The binder covers a patch on a phosphotriesterase-related protein from Mycoplasmoides pneumoniae, made up of one face of a helix, an extended stretch of chain beside it, and several nearby loops and strand residues. All the structures and outcomes here come from computation, and none of the binding has been tested experimentally.

Target sequence: MDPPNVGRDVKRMVAIAEQLKGKLNIIMATGFHKAAFYDKGSSWLAQVPVNEIVPMLVAEIEEGMDLYNYSGPVVKRGKAKAGIIKAGTGYAAIDRLELKALEAVAITSITTGAPVLVHTQLGTMAYEAVQHLIDFGVNPRKI

Starting binder, a 63-residue minibinder: QHIIIEVPKDSSAEEIARRVREALAAAGHIEPDDLQMIEQDEETNEIILYYKGGNIVRVRLLN

Modelled complex:
Amino acid sequence: MDPPNVGRDVKRMVAIAEQLKGKLNIIMATGFHKAAFYDKGSSWLAQVPVNEIVPMLVAEIEEGMDLYNYSGPVVKRGKAKAGIIKAGTGYAAIDRLELKALEAVAITSITTGAPVLVHTQLGTMAYEAVQHLIDFGVNPRKI
Amino acid sequence: QHIIIEVPKDSSAEEIARRVREALAAAGHIEPDDLQMIEQDEETNEIILYYKGGNIVRVRLLN
């Protein structure tokens, strides 16, 4: 599952579902991929403080995902809501951006009750990522 | 039941929907209200459609 601003195409998924006369009950992820997907200085994850990231993630779950995948200044939320919060880690280490993302993901999970999906390279950092989430206050049963 | 179809990555939503309907019909499934969930997995390069009753259509996007 692809989080916002990393290849996620909400408009296309919604359009397919509408063509198939489906209910708009799309299970897509919000949150973050591993740090390698984000520029260390210029990316949204790098520049925006956690206290401004969290409301956006919460809105993806409770209000709707941005149809433009945050590609510009306009946000237009459709009916499709994110159902899970993704956090990723790189191979054998948790990057500082990944730690920032874990904090934002943890607060969002606590706020919304949505489960967290931890994606790791070959499972190498799964324990450390989960421990950080628990330290941030996430109920382990939500991971 | 898993049904797999392959389409060009730049296929329109309309074309993908047409291919999904055709594949479901060929498998004997024609229930118009049964689509419950749709997701995208860029790591596997798939769009995955979950139908009521456990049927899954995997749309593999070809580069």

At the start, the binder's helix lies against target Ala15, Ile16, Gln19 and Leu20, while its second strand runs past target Ile26, Ile27 and Met13. Each variant is made from the working design, meaning the best so far, and compared with it. Mutated residues always belong to the binder, and the residues they contact belong to the target.

The first variant is R21L+P32Y+L61Y. Arg21, in the binder's helix, hydrogen-bonds to the backbone of target Gln19 and rests on Leu20. Loop residue Pro32 grazes Leu20, and strand residue Leu61 grazes Arg12. The variant is predicted to bind worse. It has no reliable pose, so the contacts cannot say which mutation is responsible.

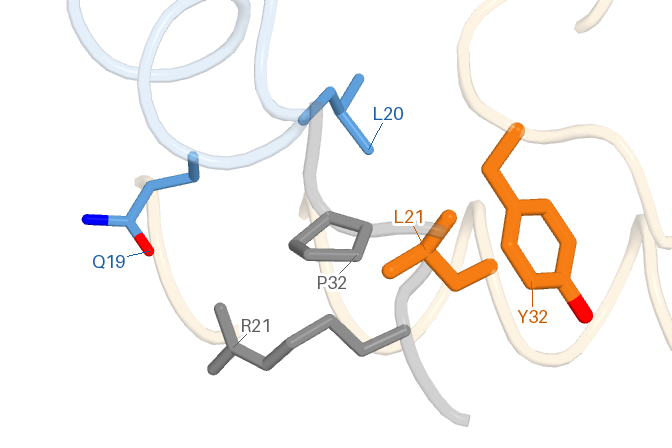
R21L and P32Y near target Gln19 and Leu20, with old side chains gray, new ones orange and target residues blue. The close-ups each come from a single predicted structure, whose polar contacts are dashed; the discussion ignores those that don't recur across predictions.

In A13V+Q40S+L61D, helix residue Ala13 starts against target Ala15 and Ile16, and Leu61 is at the fringe by Arg12. Gln40, on the second strand, hydrogen-bonds to the Gly7 and Asp9 backbone and lies against Arg8 and Met13. Computed binding goes down. No dependable pose emerges; serine may be too small for that site, or valine may crowd the target helix.

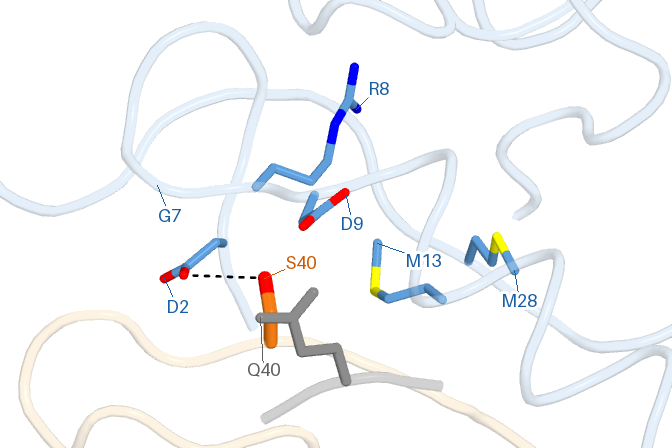
Q40S beside target Gly7, Arg8, Asp9 and Met13.

I38M+Q40F changes that same Gln40 along with Ile38, which sits on the second strand against target Met13, Ile16 and Ile26. This pair comes out far ahead in the prediction and becomes the working design. Met38 keeps those partners, adds Ala17 and forms backbone hydrogen bonds with Ile27 and Ala29. Phe40 covers Gly7, Arg8 and Met13, and its backbone bonds to Lys86. Flexible methionine and a broad ring plausibly fill this largely nonpolar surface better, letting the strand settle, though their shares cannot be separated.

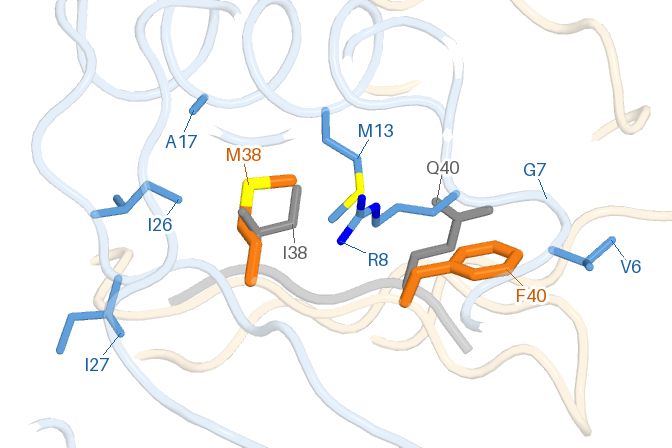
I38M and Q40F by target Gly7, Arg8, Met13, Ala17, Ile26 and Ile27, with the old binder laid onto the new pose.

Next is I16K+E43H. The binder's helical Ile16 touches target Arg12 and Ile16, while loop residue Glu43 lies on His33 and Phe37 and forms a salt bridge with Lys34. The result is expected to be a much weaker binder. Its placement is uncertain, but a positive charge beside Arg12 and the removal of Lys34's acidic partner could both hurt.

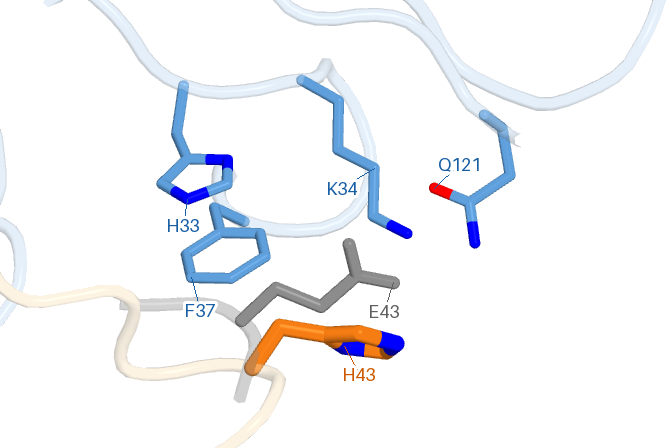
E43H among target His33, Lys34 and Phe37.

S11I+R21P+Q36M alters Arg21, the partner of target Gln19 and Leu20, and two residues that bond through their backbones: loop Ser11 to Arg12 and strand Gln36 to Ile27. It comes out behind in the prediction. Both backbone bonds survive, but Pro21 keeps only the Leu20 contact, and Phe40 loses Met13. Proline may distort the binder's helix, since it lacks the backbone NH that helices rely on.

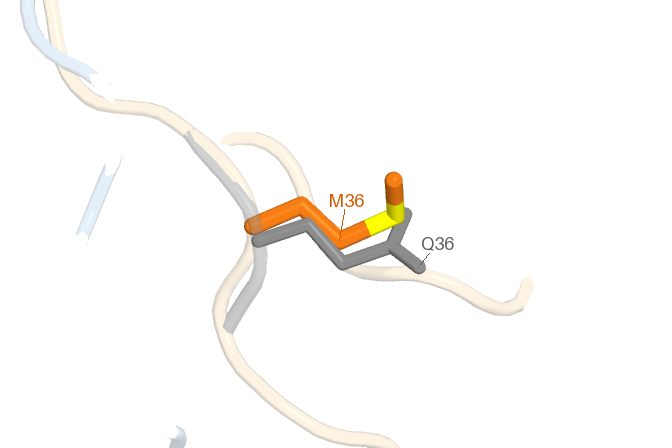
Q36M, with no target residue close enough to be drawn.

K9D+M38I changes loop residue Lys9, whose backbone bonds to target Arg12, and Met38, which sits among Met13, Ile16, Ala17 and Ile26. Predicted binding weakens. Asp9 keeps the backbone bond. Ile38 gains Met28 but gives up Ala17, Ile26 and the Ala29 bond, and binder Glu39 and Glu42 lose hydrogen bonds further along. The branched side chain may seat the strand less well.

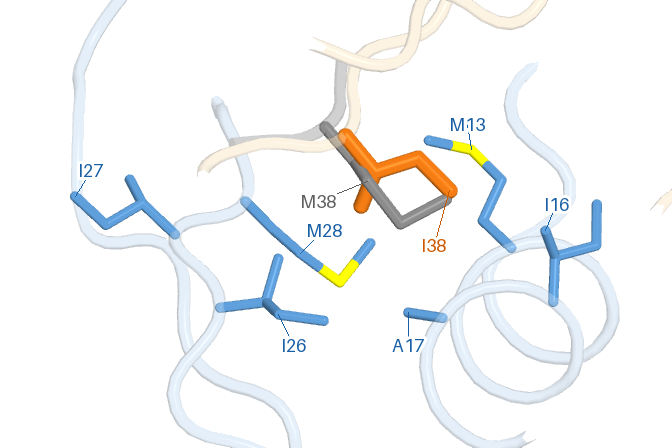
M38I among target Met13, Ile16, Ala17, Ile26, Ile27 and Met28.

With R21V+L35A, the residues replaced are Arg21, at target Gln19 and Leu20, and loop residue Leu35, which touches Ile26 and bonds through its backbone to Lys21. Computed binding stays about level, so the working design is unchanged. The pose shifts, bringing Val21 onto Lys23 and Ala35 onto Ile27. New contacts with target Leu24 and Asn25 may offset those lost at Arg12 and Leu20.

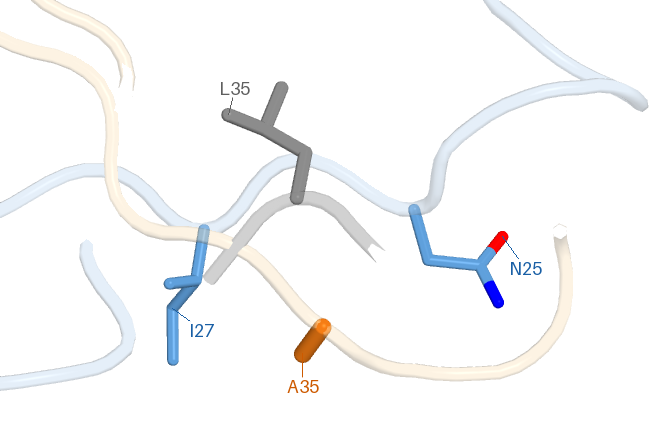
L35A near target Asn25 and Ile27, with the old binder laid onto the new pose.

R21F+M37S+E42D involves Arg21 again, plus strand residue Met37, which lies on target Ile27 and Ile84. Glu42, in a binder loop, hydrogen-bonds to Tyr38 and the Asn5 and Val6 backbone while nestling against His33 and Phe37. This variant is predicted to bind far worse. The model cannot place it with confidence. Serine likely forfeits nonpolar contact, and aspartate, one carbon shorter than glutamate, may fall short of those bonding partners.

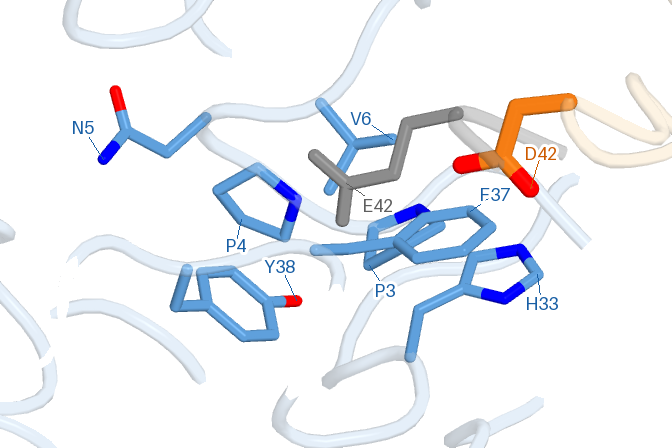
E42D by target Asn5, Val6, His33, Phe37 and Tyr38.

In E14S+M38I, helix residue Glu14 only brushes target Gln19, whereas Met38 is lodged among Met13, Ile16, Ala17 and Ile26. The prediction puts this variant behind. Ser14 gains a hydrogen bond to Gln19, but Ile38 again loses Ala17, Ile26 and the Ala29 bond. Two setbacks sharing the same lost contacts suggest that methionine fits better, although each has a companion mutation.

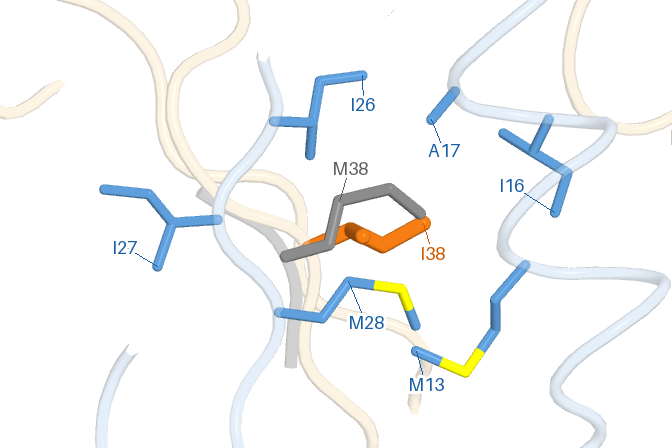
M38I with target Met13, Ile16, Ala17, Ile26, Ile27 and Met28 around it.

S12Q+E14A+E42K combines two marginal positions, Ser12 by target Arg12 and Glu14 by Gln19, with Glu42 and its bonds to Asn5, Val6 and Tyr38. Computed binding drops sharply. Gln12 makes no lasting contact, Ala14 stays marginal, and Lys42 retains only Phe37. Binder residues 38 to 40 lose contacts too. The likeliest cause is that lysine cannot accept hydrogen bonds as a carboxylate does.

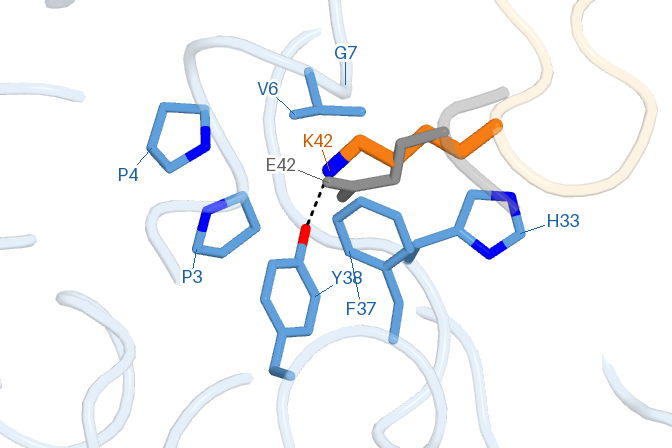
E42K near target Val6, His33, Phe37 and Tyr38.

E39A+L61D replaces strand residue Glu39, hydrogen-bonded to target His119, and Leu61, just within reach of Arg12. It is expected to be a weaker binder. Ala39 merely skims Met13. Asp61 forms a salt bridge with Arg12, yet binder Lys9, Ser11 and Ile16 all lose that arginine, so the new ion pair may come at the price of existing contacts.

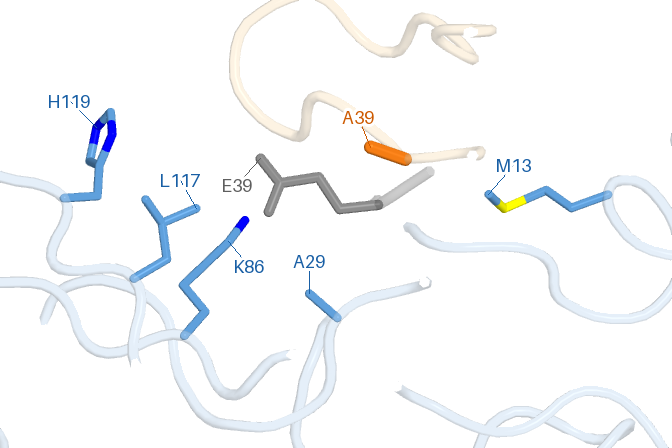
E39A near target Met13, Lys86 and His119.

E14K+F40M changes Glu14, at the edge of target Gln19, and Phe40, which covers Gly7, Arg8 and Met13. Predicted binding goes down. Lys14 leans on Gln19, but Met40 hardly reaches Gly7 and Met13, and the backbone bonds from position 40 to Lys86 and from Met38 to Ala29 disappear. A flat ring seems to suit this spot better than a slender nonpolar chain.

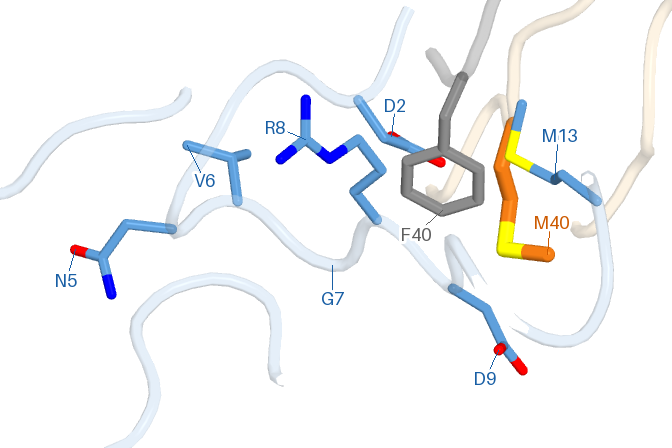
F40M beside target Gly7, Arg8 and Met13.

In I16V+I47T, the binder's Ile16 starts against target Arg12 and Ile16, and Ile47, on the third strand, against Met13. The variant falls far behind in the prediction. No trustworthy pose is found. Both mutations shrink nonpolar side chains, and threonine also brings a hydroxyl to a greasy contact, which may weaken the interface or the binder's own core.

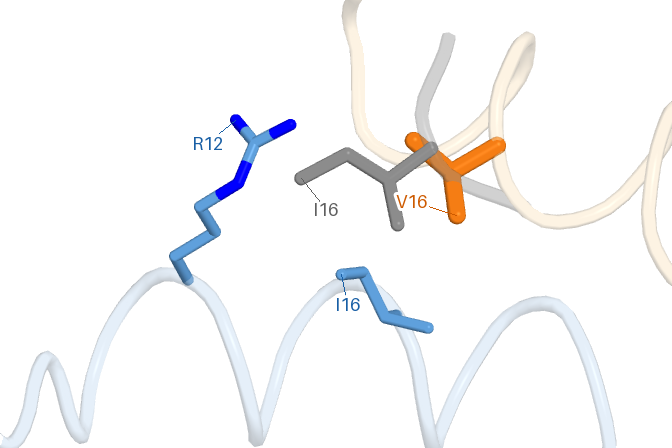
I16V opposite target Arg12 and Ile16.

A26V+D33K involves helix residue Ala26, which has no regular contact with the target, and loop residue Asp33, which rests on target Lys21. The pair is predicted to bind better and is carried forward. Val26 still makes no consistent contact, and Lys33 only grazes Leu20 and Lys21, so the contacts do not explain the gain.

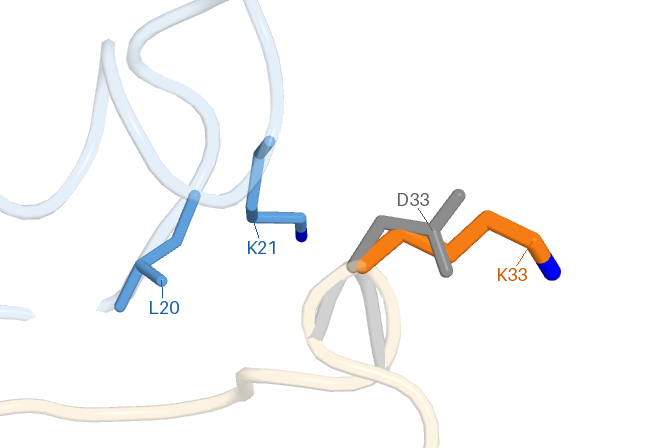
D33K near target Leu20 and Lys21.

E39A+E42D changes two acids. Glu39 now has a salt bridge with target Lys86 as well as its His119 bond, and Glu42 ties into Asn5, Val6 and Tyr38. A much weaker binder is expected. Ala39 loses both partners, while Asp42 abandons its network and pairs with Lys86. Keeping the negative charge appears insufficient without glutamate's reach.

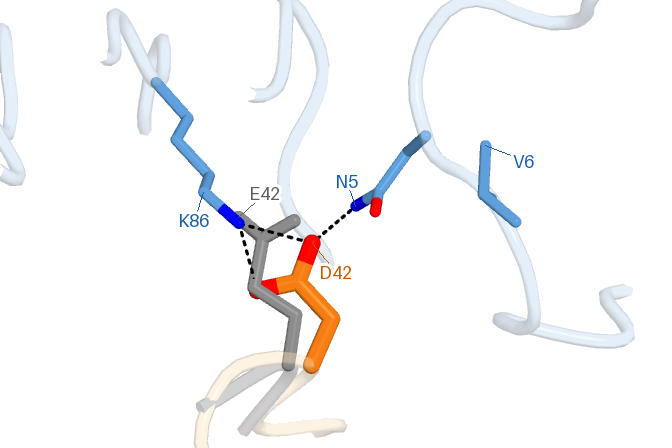
E42D with target Asn5, Val6 and Lys86, the old binder laid onto the new pose.

Q1S+I16V+Y51F alters terminal Gln1, which has no stable target contact, strand residue Tyr51, which brushes target Leu20, and the binder's Ile16, against Arg12 and Ile16. Computed binding goes up, making this the working design. Val16 keeps only target Ile16, Ser1 and Phe51 make no lasting contact, and binder Pro32 settles on Leu20 while Met38 loses its Ala29 bond. These changes offer no clear reason for the gain. Valine is tolerated here, however, which casts suspicion on I47T in the earlier pairing.

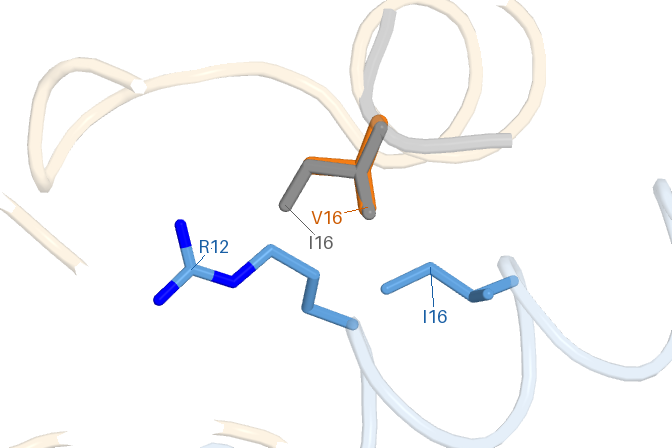
I16V facing target Arg12 and Ile16.

In A17Q+L61Y, helix residue Ala17 lies against target Gln19 and Leu20, and Leu61 now rests on Arg12. This variant is predicted to bind worse. Both replacements keep those partners and a few contacts appear elsewhere, but binder Lys9 and Ser11 lose their backbone bonds to Arg12. The extra bulk may nudge that arginine or the binder out of position.

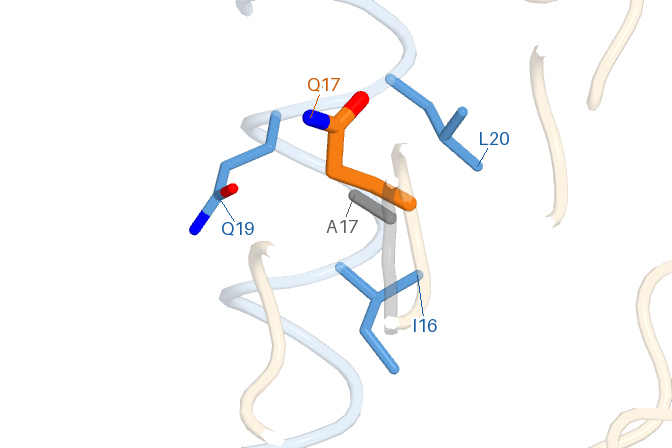
A17Q by target Ile16, Gln19 and Leu20.

L35R+M38W replaces Leu35, which touches target Ala17, Lys21 and Ile26, and Met38, enclosed by Met13, Ile16, Ala17 and Ile26. Computed binding falls steeply. With no credible pose, the reasons are tentative: tryptophan may overfill the pocket, and arginine brings positive charge to a mostly nonpolar spot beside Lys21.

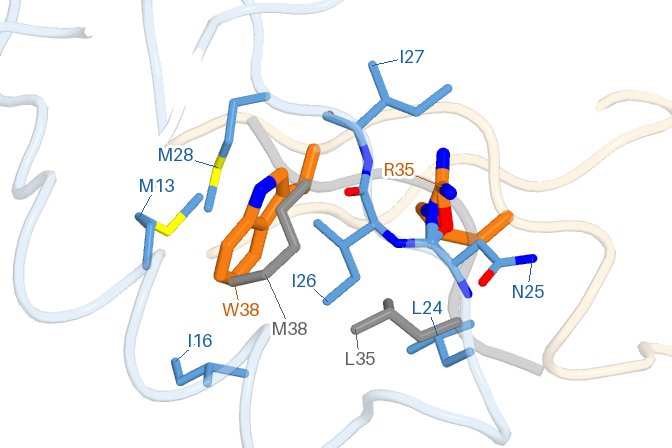
M38W and L35R near target Met13, Ile16, Ile26 and Ile27.

The best design overall carries Q1S+I16V+A26V+D33K+I38M+Q40F+Y51F. It comes out far ahead of the start in the prediction, and its interface is modelled with confidence.

Final sequence: SHIIIEVPKDSSAEEVARRVREALAVAGHIEPKDLQMMEFDEETNEIILYFKGGNIVRVRLLN

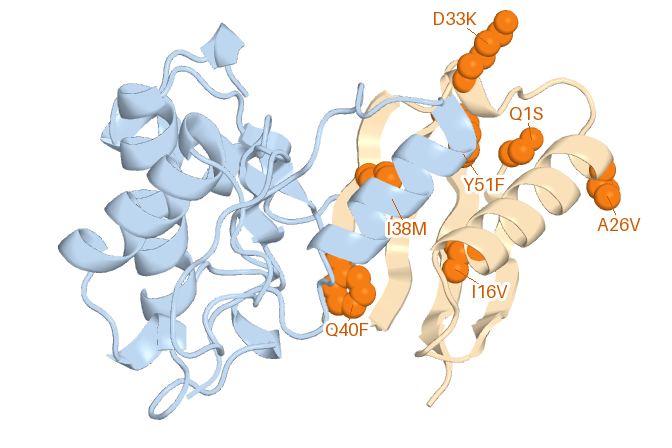
The final complex, with the target pale blue, the binder pale orange and side chains that differ from the start as orange spheres.

For this target, the predictions favor a binder strand that makes backbone bonds to target Ile27 and presents well-fitted nonpolar side chains. That means methionine at binder position 38 for the pocket of Met13, Ile16, Ala17 and Ile26, and phenylalanine at 40 over Gly7, Arg8 and Met13. Binder Leu35, Met37 and Ile47 extend this nonpolar contact. They also favor glutamates at 39, for target Lys86 and His119, at 42, for Tyr38 and the Asn5 and Val6 backbone, and probably at 43, for Lys34. The binder's helix does well in the model with alanines at 13 and 17 and valine or isoleucine at 16, while its Lys9 and Ser11 hold target Arg12 through their backbones.

The changes to avoid, by these predictions, are shortening the acids or reversing their charge, putting charged or polar groups into the nonpolar contacts, crowding positions 17 and 38, and placing aspartate or tyrosine at 61. Every variant changes several residues at once, so these preferences are inferences, firmest at 38, 39, 40 and 42, where different combinations agree.